Shaping a nanobody against a DUF1488 domain-containing protein

This site poses a problem of mixed chemistry: acidic and basic side chains lie among hydrophobic patches and exposed backbone groups, so a binder has to cover the greasy surface while replacing the water it strips from polar atoms. The target is a DUF1488 domain-containing protein from Alphaproteobacteria.

Target sequence: MPLVVDGKAKAVAHGELRAIGFWMIVKDASPIRPVRVFVSYEALAQLDPFDIRDLASAFEHFERFRARIEAAASDKFDRAGPDAEKYEGMPTIRLTTNDPI

Starting nanobody: QVQLVESGGGLVQPGGSLRLSCAASGFNFRDYLMNWVRQPPGKGLEWVSDIMNYNDDTTYVDSVEGRFTIIRDNDKKMVYLQMTSLKTEDTAVYYCAKDIPRGPHLFFTHEGQGTQVTVSS

Modelled complex:
């Protein structure tokens, strides 16, 4: 099942987790099924290099490539399902340098 | 064991002011965007405001913009909601929350008991 954006929730640049975290929702699920998505700073820097210590730059790069990242997360969810490790009790997708974006 | 403890609510007349507090523990507070949500009597949850973790960017629901200010103190692990020009429609139980999905409907299970704000003549 594909994921769709949660257009009202902000993406977050996580200093400790070293990733952008944002919410997506399983399309047409009832009840609503949120999915937490992380894209690592290393994966973002692979798309277009930046200083991975700079959270504002990480957020800017996420916003620039957002549509591609959302599609990659939806594709990964569809093919592999969520990661074993949850975020706040909710299913997760983690995009790393090993994931096509 | 995540804990969020809301306080500072009370009874106030229209036009009055209150400051709500949220004490956080059991998680890395600095790494989370923080939110206020509220539940008016007999109604569903309504998102009120958020504040970003890595800068102090804030967002508000239209009905409170210009009247409410969200503040965070990372050293004390506190979130505040400074409310001014209170209206009867602001009457609700107020909860703080970490990163939450908002979706087509607010999806939220509160950690604390909340704090009651009552605006009445």
């Amino acid at each position: 099942m594909p994921l769709v954006v949660d257009g009202k929730a902000k993406a977050v640049a996580h200093g400790e987790l070293r990733a952008i975290g944002f919410w997506m929702i399983v399309k047409d699920a009832s009840p609503i099924r949120p999915v937490r998505v992380f894209v690592s700073y290393e994966a973002l820097a692979q798309l277009d290099p930046f200083d991975i210590r700079d959270l504002a730059s990480a957020f800017e790069h996420f916003e620039r490539f957002r549509a591609r990242i959302e599609a990659a997360a939806s594709d990964k969810f569809d093919r592999a399902g969520p990661d074993a490790e949850k975020y706040e009790g909710m299913p997760t997708i983690r995009l790393t340098t090993n994931d096509p974006i | 064991q995540v804990q969020l403890v809301e306080s500072g609510g009370g009874l106030v007349q229209p036009g009055g002011s209150l400051r709500l507090s949220c004490a956080a523990s059991g998680f890395n507070f600095r790494d989370y965007l923080m939110n206020w949500v509220r539940q008016p009597p007999g109604k569903g949850l309504e998102w009120v405001s958020d504040i970003m973790n890595y800068n102090d960017d804030t967002t508000y629901v239209d009905s409170v913009e210009g009247r409410f200010t969200i503040i965070r103190d990372n050293d004390k692990k506190m979130v505040y909601l400074q409310m001014t020009s209170l209206k009867t429609e602001d009457t609700a139980v107020y909860y703080c929350a970490k990163d939450i999905p908002r979706g087509p409907h607010l999806f939220f299970t509160h950690e604390g008991q909340g704090t009651q704000v009552t605006v009445s003549s």

All structures and effects on binding here are computed from a model's assessment of the interface, and none is measured. Numbering is sequential along each chain, with no antibody scheme. Each variant is made from the template, meaning the best design so far, and edited residues always belong to the nanobody.

1. The edit is isoleucine 100 to valine, in CDR3, where the backbone hydrogen-bonds to target Trp23. The variant is predicted to bind worse, so the template stays. Valine only grazes Trp23, whose hydrogen bond passes to binder Asp99, and binder Gly103 loses its bond to target Asp6. The loop may have shifted.

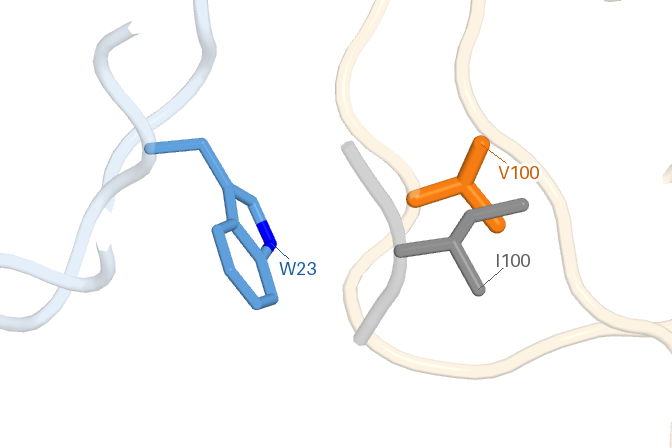
Isoleucine 100 to valine beside target Trp23, with the old side chain gray, the new one orange and the target blue. Only one of the repeated predictions is pictured each time, with dashes for its possible hydrogen bonds; the text counts only contacts that most of the models share.

2. This variant combines methionine 52 to glutamate, proline 101 to isoleucine and arginine 102 to glycine. On the target, the methionine touches Lys10, the proline Trp23 and Pro34, and the arginine Asp6, Lys8 and Ala9. Predicted affinity is lower. Ile101 preserves the packing, but Glu52 finds no steady partner and Gly102 gives up the arginine's hydrogen bonds, either of which could be responsible.

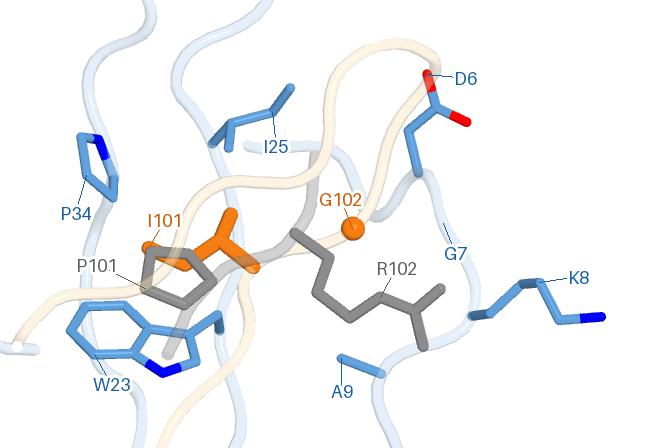
Proline 101 to isoleucine and arginine 102 to glycine, with target Asp6, Lys8, Trp23 and Pro34.

3. The edits are tyrosine 54 to phenylalanine, threonine 59 to glutamate and proline 101 to methionine. Tyr54 rests against target Ala13, Leu55, Ala56 and Phe59, Thr59 hydrogen-bonds to target Lys10, and Pro101 meets target Trp23 and Pro34. The variant is predicted to bind better and becomes the template. Phenylalanine covers the same patch, glutamate forms salt bridges with target Lys8 and Lys10, and methionine reaches target Trp23 and Ile25. Charge pairing and nonpolar fit may both contribute.

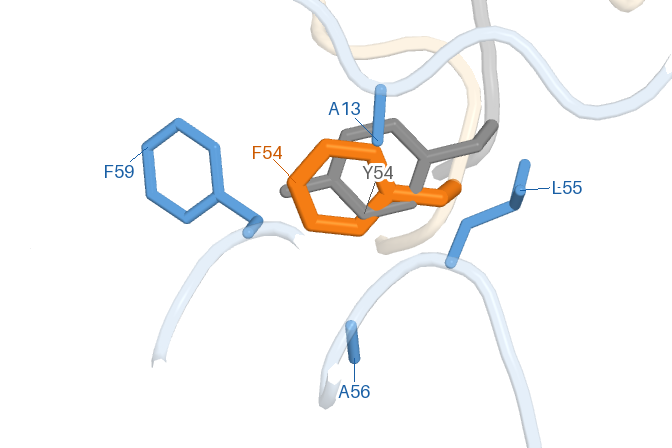
Tyrosine 54 to phenylalanine among target Ala13, Leu55, Ala56 and Phe59.

4. Proline 104 to glycine alters a loop residue lying against target Asp6. Predicted affinity is about the same, and the template keeps proline. Glycine makes a backbone hydrogen bond to Asp6 while binder Arg102 loses one to target Lys8, perhaps an even trade.

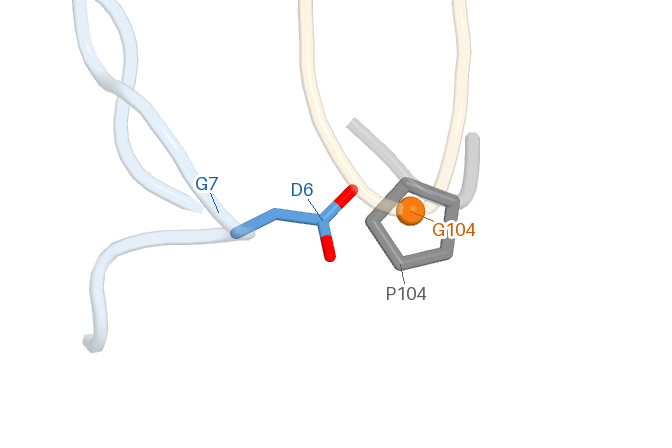
Proline 104 to glycine near target Asp6 and Gly7.

5. Aspartate 99 to serine comes with threonine 109 to methionine. Asp99 forms a salt bridge with target Arg36 and hydrogen-bonds to Trp23 and Tyr87, while Thr109 contacts target Trp23, Glu88 and Met90. Predicted affinity is far lower, and the nanobody cannot be placed reliably. Losing the carboxylate is a plausible cause, though the edits are not separated.

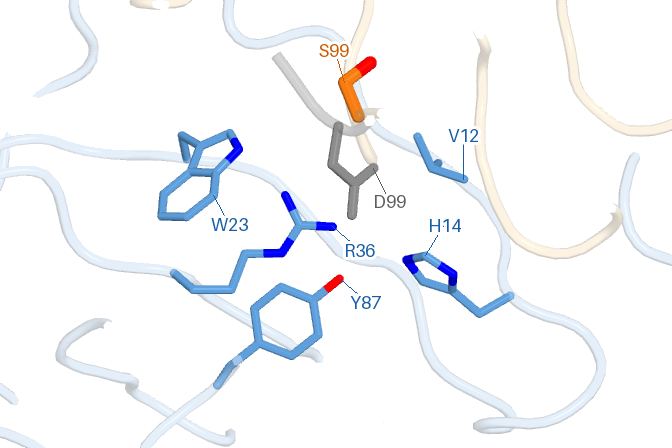
Aspartate 99 to serine, laid onto the template's pose, with target Trp23, Arg36 and Tyr87.

6. Aspartate 99 to threonine, again with threonine 109 to methionine, alters the same contacts around target Arg36 and Trp23. This variant is also predicted to bind far worse, with no trustworthy pose. A hydroxyl may be a poor substitute for the charge, but the shared methionine could also be at fault.

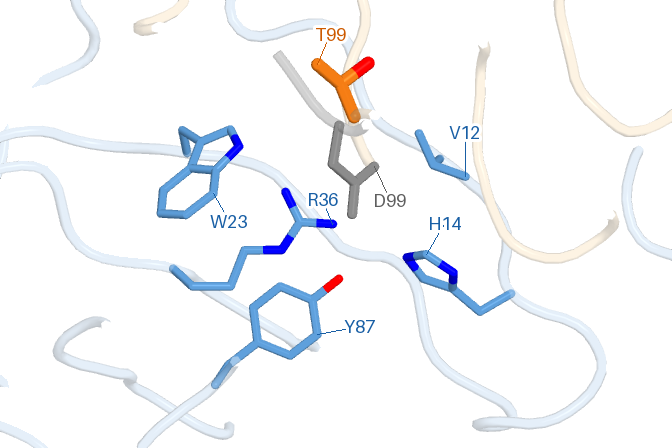
Aspartate 99 to threonine, laid onto the template's pose, with target Trp23, Arg36 and Tyr87.

7. Phenylalanine 54 to valine and threonine 109 to lysine alter the contacts with the target's Phe59 patch and with its Trp23, Glu88 and Met90, respectively. The pair is predicted to bind worse. Valine reaches only target Ala56, and lysine merely brushes Glu88 despite their opposite charges. Lost packing at either site probably matters.

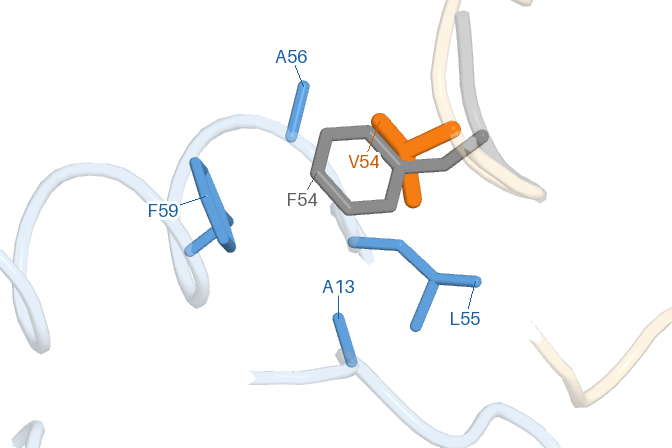
Phenylalanine 54 to valine among target Ala13, Leu55, Ala56 and Phe59.

8. Aspartate 31 to glutamate accompanies glutamate 59 to threonine. Asp31, in CDR1, hydrogen-bonds along target His14, Gly15 and Glu16, and Glu59 pairs with target Lys8 and Lys10. Predicted affinity is lower. Glu31 retains the hydrogen bonds, whereas Thr59 offers only a neutral bond to Lys10, making the missing salt bridges the likelier cause.

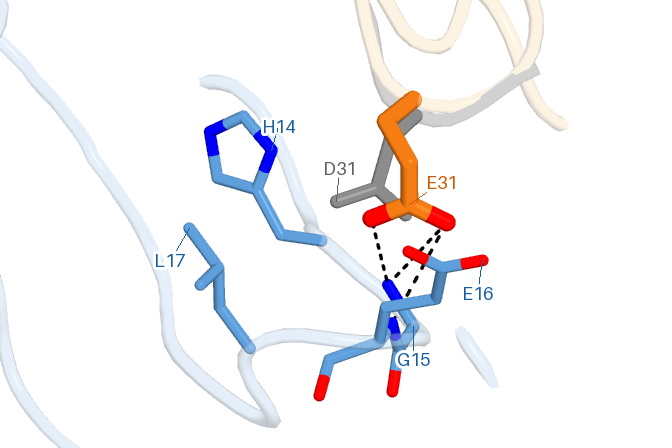
Aspartate 31 to glutamate beside target His14, Gly15 and Glu16.

9. Leucine 33 to tyrosine enlarges a side chain that sits on target Lys10 and Val12. The result is predicted to bind worse. Tyrosine adds a bond to the Lys10 backbone and touches target Ala11, but binder Asp31 loses its backbone bond to target His14. The ring may gain its contacts by displacing a neighbor.

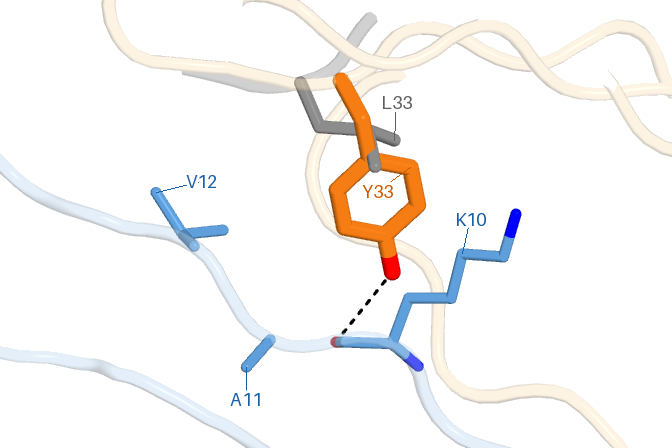
Leucine 33 to tyrosine against target Lys10, Ala11 and Val12.

10. Aspartate 31 to leucine is paired with glycine 103 to tryptophan. The aspartate bonds to the target's His14 to Glu16 stretch, and the glycine skims its Asp6 to Lys8 loop. Predicted affinity is much lower. Tryptophan gains packing with target Val4, Val5, Asp6 and Ile25, but leucine touches only Glu16. The added surface apparently cannot repay the lost hydrogen bonds.

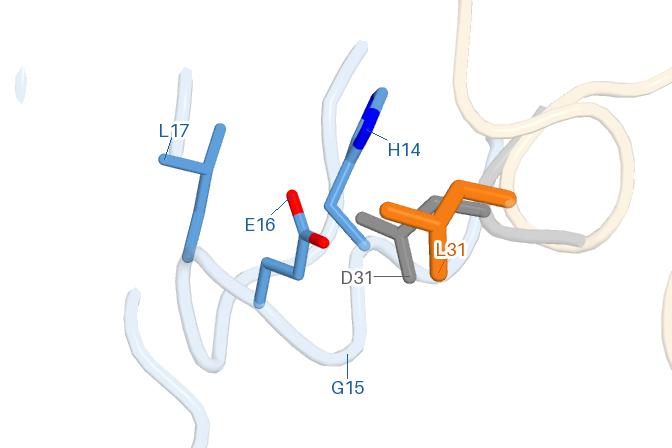
Aspartate 31 to leucine beside target His14, Gly15 and Glu16.

11. Lysine 98 to arginine changes a salt-bridge partner of target Glu88. Predicted affinity is higher, and the edit joins the template. Arginine keeps the bridge and adds a hydrogen bond to target Tyr87, while binder Asp99 gains packing against target Trp23 and Tyr87. The broad guanidinium group probably helps by serving both partners at once.

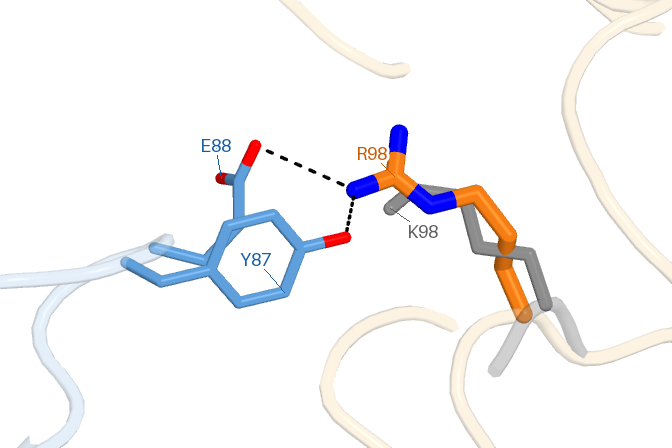
Lysine 98 to arginine with target Tyr87 and Glu88.

12. Isoleucine 100 to valine and proline 104 to glycine now come together. In this template the isoleucine hardly reaches target Trp23, and the proline leans on target Asp6. The variant is predicted to bind better, so both edits carry forward. The Gly104 backbone bonds to Asp6, binder Asp31 gains a bond to target His14, and Val100 stays peripheral. Neither edit helped alone on earlier templates, which suggests they depend on each other or on intervening edits.

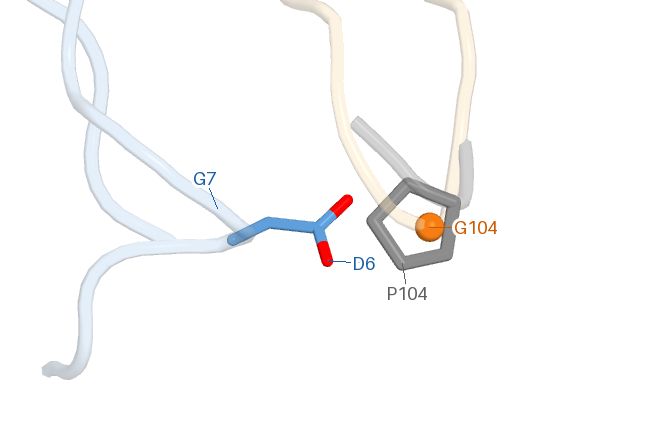
Proline 104 to glycine near target Asp6 and Gly7.

13. Valine 100 to glutamate puts a charge on a residue that only grazes target Trp23. Predicted affinity is far lower. Glutamate touches just as little, while binder Asp31 and Leu33 lose packing against target Glu16 and Val12. These changes hardly explain so large a drop; the charge may disturb the loop itself.

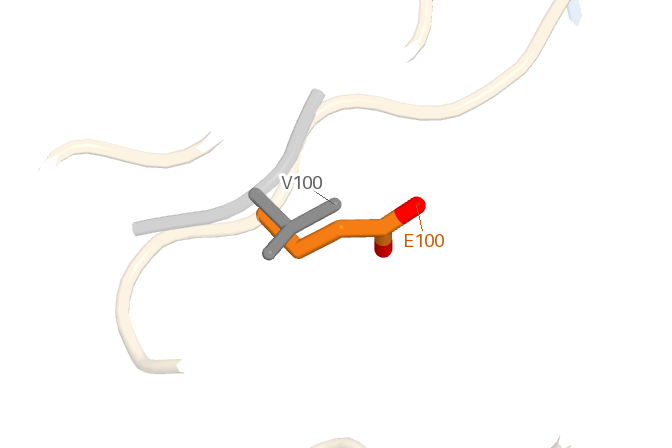
Valine 100 to glutamate, with no target residue close enough to draw.

14. The edits are glycine 104 to lysine and histidine 110 to tyrosine, at residues that hydrogen-bond to target Asp6 and Glu88, respectively. The variant is predicted to bind worse. Lysine retains the backbone bond, but tyrosine has no stable contact and binder Arg98 loses its bond to target Tyr87. That points tentatively to position 110.

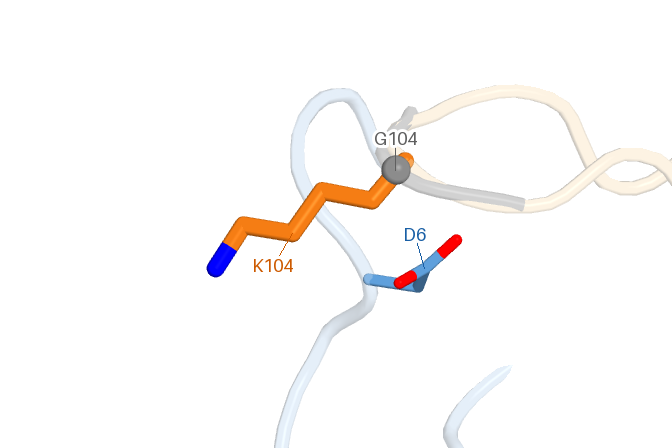
Glycine 104 to lysine beside target Asp6.

15. This variant carries aspartate 31 to tyrosine, aspartate 50 to glycine and glycine 104 to leucine. The old residues engage the target's His14 to Glu16 stretch, Lys10 and Asp6, in that order. It is predicted to bind much worse. Leu104 keeps its backbone bond, but Tyr31 touches only target Gly15 and Gly50 cannot form the Lys10 salt bridge. Both missing carboxylates plausibly contribute.

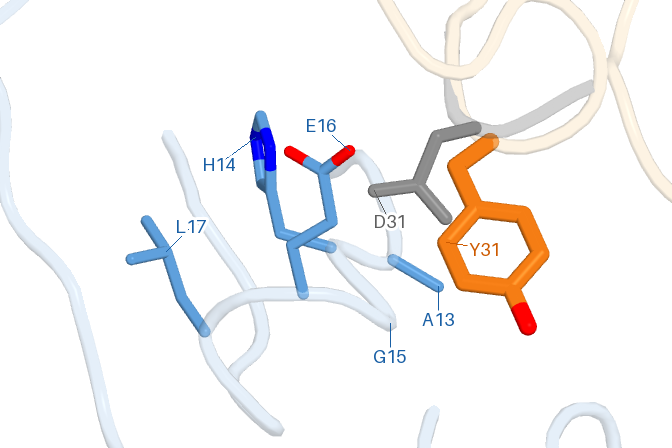
Aspartate 31 to tyrosine beside target His14, Gly15 and Glu16.

16. Arginine 98 to lysine reverts the residue that links target Tyr87 and Glu88. Predicted affinity is lower, so arginine stays. Lysine keeps the salt bridge but loses the Tyr87 hydrogen bond, supporting the reading of variant 11.

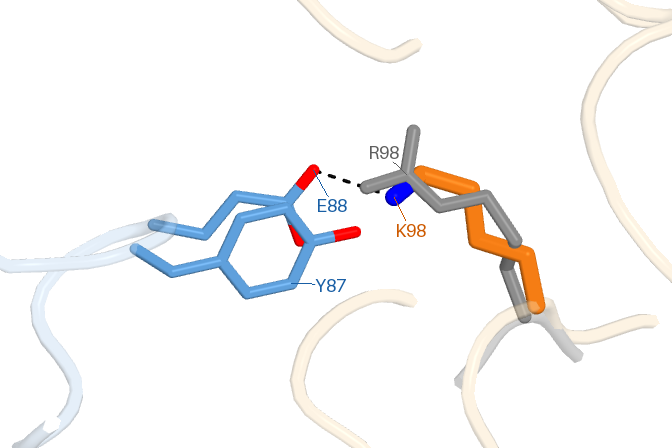
Arginine 98 to lysine with target Tyr87 and Glu88.

17. Tyrosine 32 to leucine joins valine 100 to tyrosine and arginine 102 to leucine. The old residues respectively rest on target His14, skim Trp23 and sit near the like-charged Lys10. Predicted affinity is far lower. None of the replacements makes much contact, and binder Arg98 and Asp99 lose hydrogen bonds to target Tyr87 and Trp23. A disturbed CDR3 may outweigh any relief of repulsion.

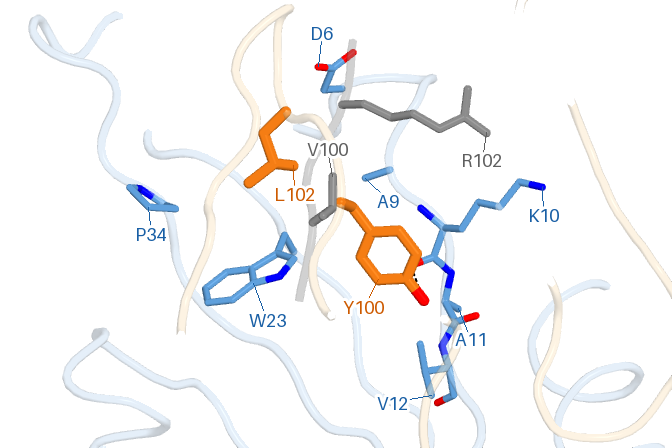
Arginine 102 to leucine and valine 100 to tyrosine, with target Asp6, Ala9, Lys10 and Trp23.

18. Aspartate 31 to isoleucine and aspartate 99 to phenylalanine replace the residues bonded to the target's His14 to Glu16 stretch and to its Trp23, Arg36 and Tyr87. The variant is predicted to bind far worse and has no dependable pose. Nonpolar side chains presumably cannot sustain these polar networks.

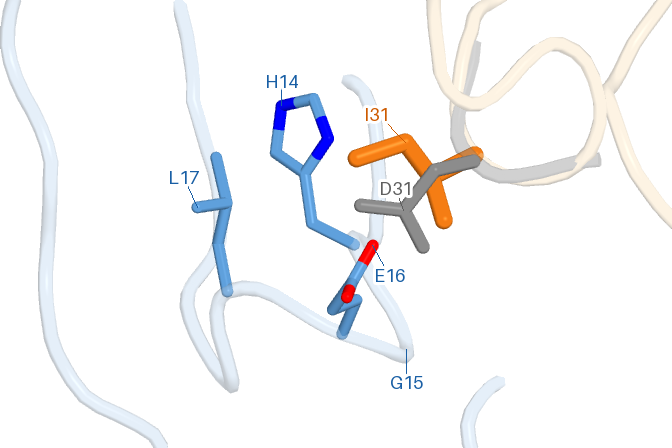
Aspartate 31 to isoleucine, laid onto the template's pose, with target His14, Gly15 and Glu16.

The best design is variant 12, which differs from the start by Phe54, Glu59, Arg98, Val100, Met101 and Gly104. It is predicted to bind far better than the starting nanobody, and its interface is modelled with confidence.

Final sequence: QVQLVESGGGLVQPGGSLRLSCAASGFNFRDYLMNWVRQPPGKGLEWVSDIMNFNDDTEYVDSVEGRFTIIRDNDKKMVYLQMTSLKTEDTAVYYCARDVMRGGHLFFTHEGQGTQVTVSS

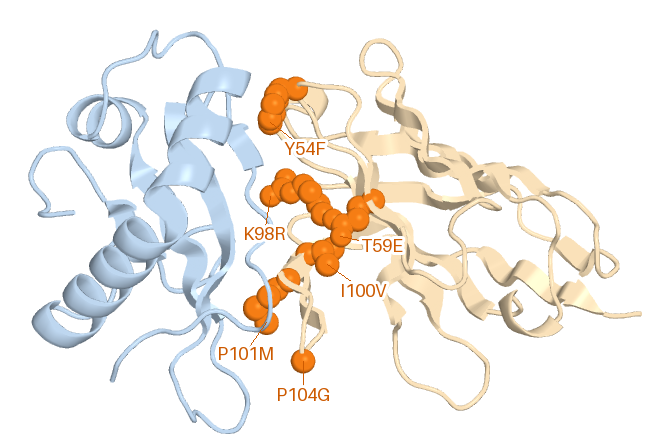
The final complex, with the target pale blue, the nanobody pale orange and side chains that differ from the start as orange spheres.

The predictions favor a binder that answers each polar part of this target specifically. That means Asp31 along target His14 to Glu16, Asp99 at target Arg36 and Tyr87, and acids at positions 50 and 59 facing target Lys10. Arg98 spans target Tyr87 and Glu88, with binder His110 also bonding to that glutamate. Arginine at 98 has the cleanest support, since the other preferences rest on combined edits.

For the hydrophobic patches, the predictions favor an aromatic ring at 54 against the target's Leu55, Ala56 and Phe59, and leucine over tyrosine at 33. Binder Met101, Phe107 and Thr109 surround target Trp23, and Val100 is favored in company with Gly104, whose backbone bonds to target Asp6. They argue against glutamate at 100, a small side chain at 54, and trading the aspartates at 31 or 99 for uncharged residues, even when another edit adds packing elsewhere.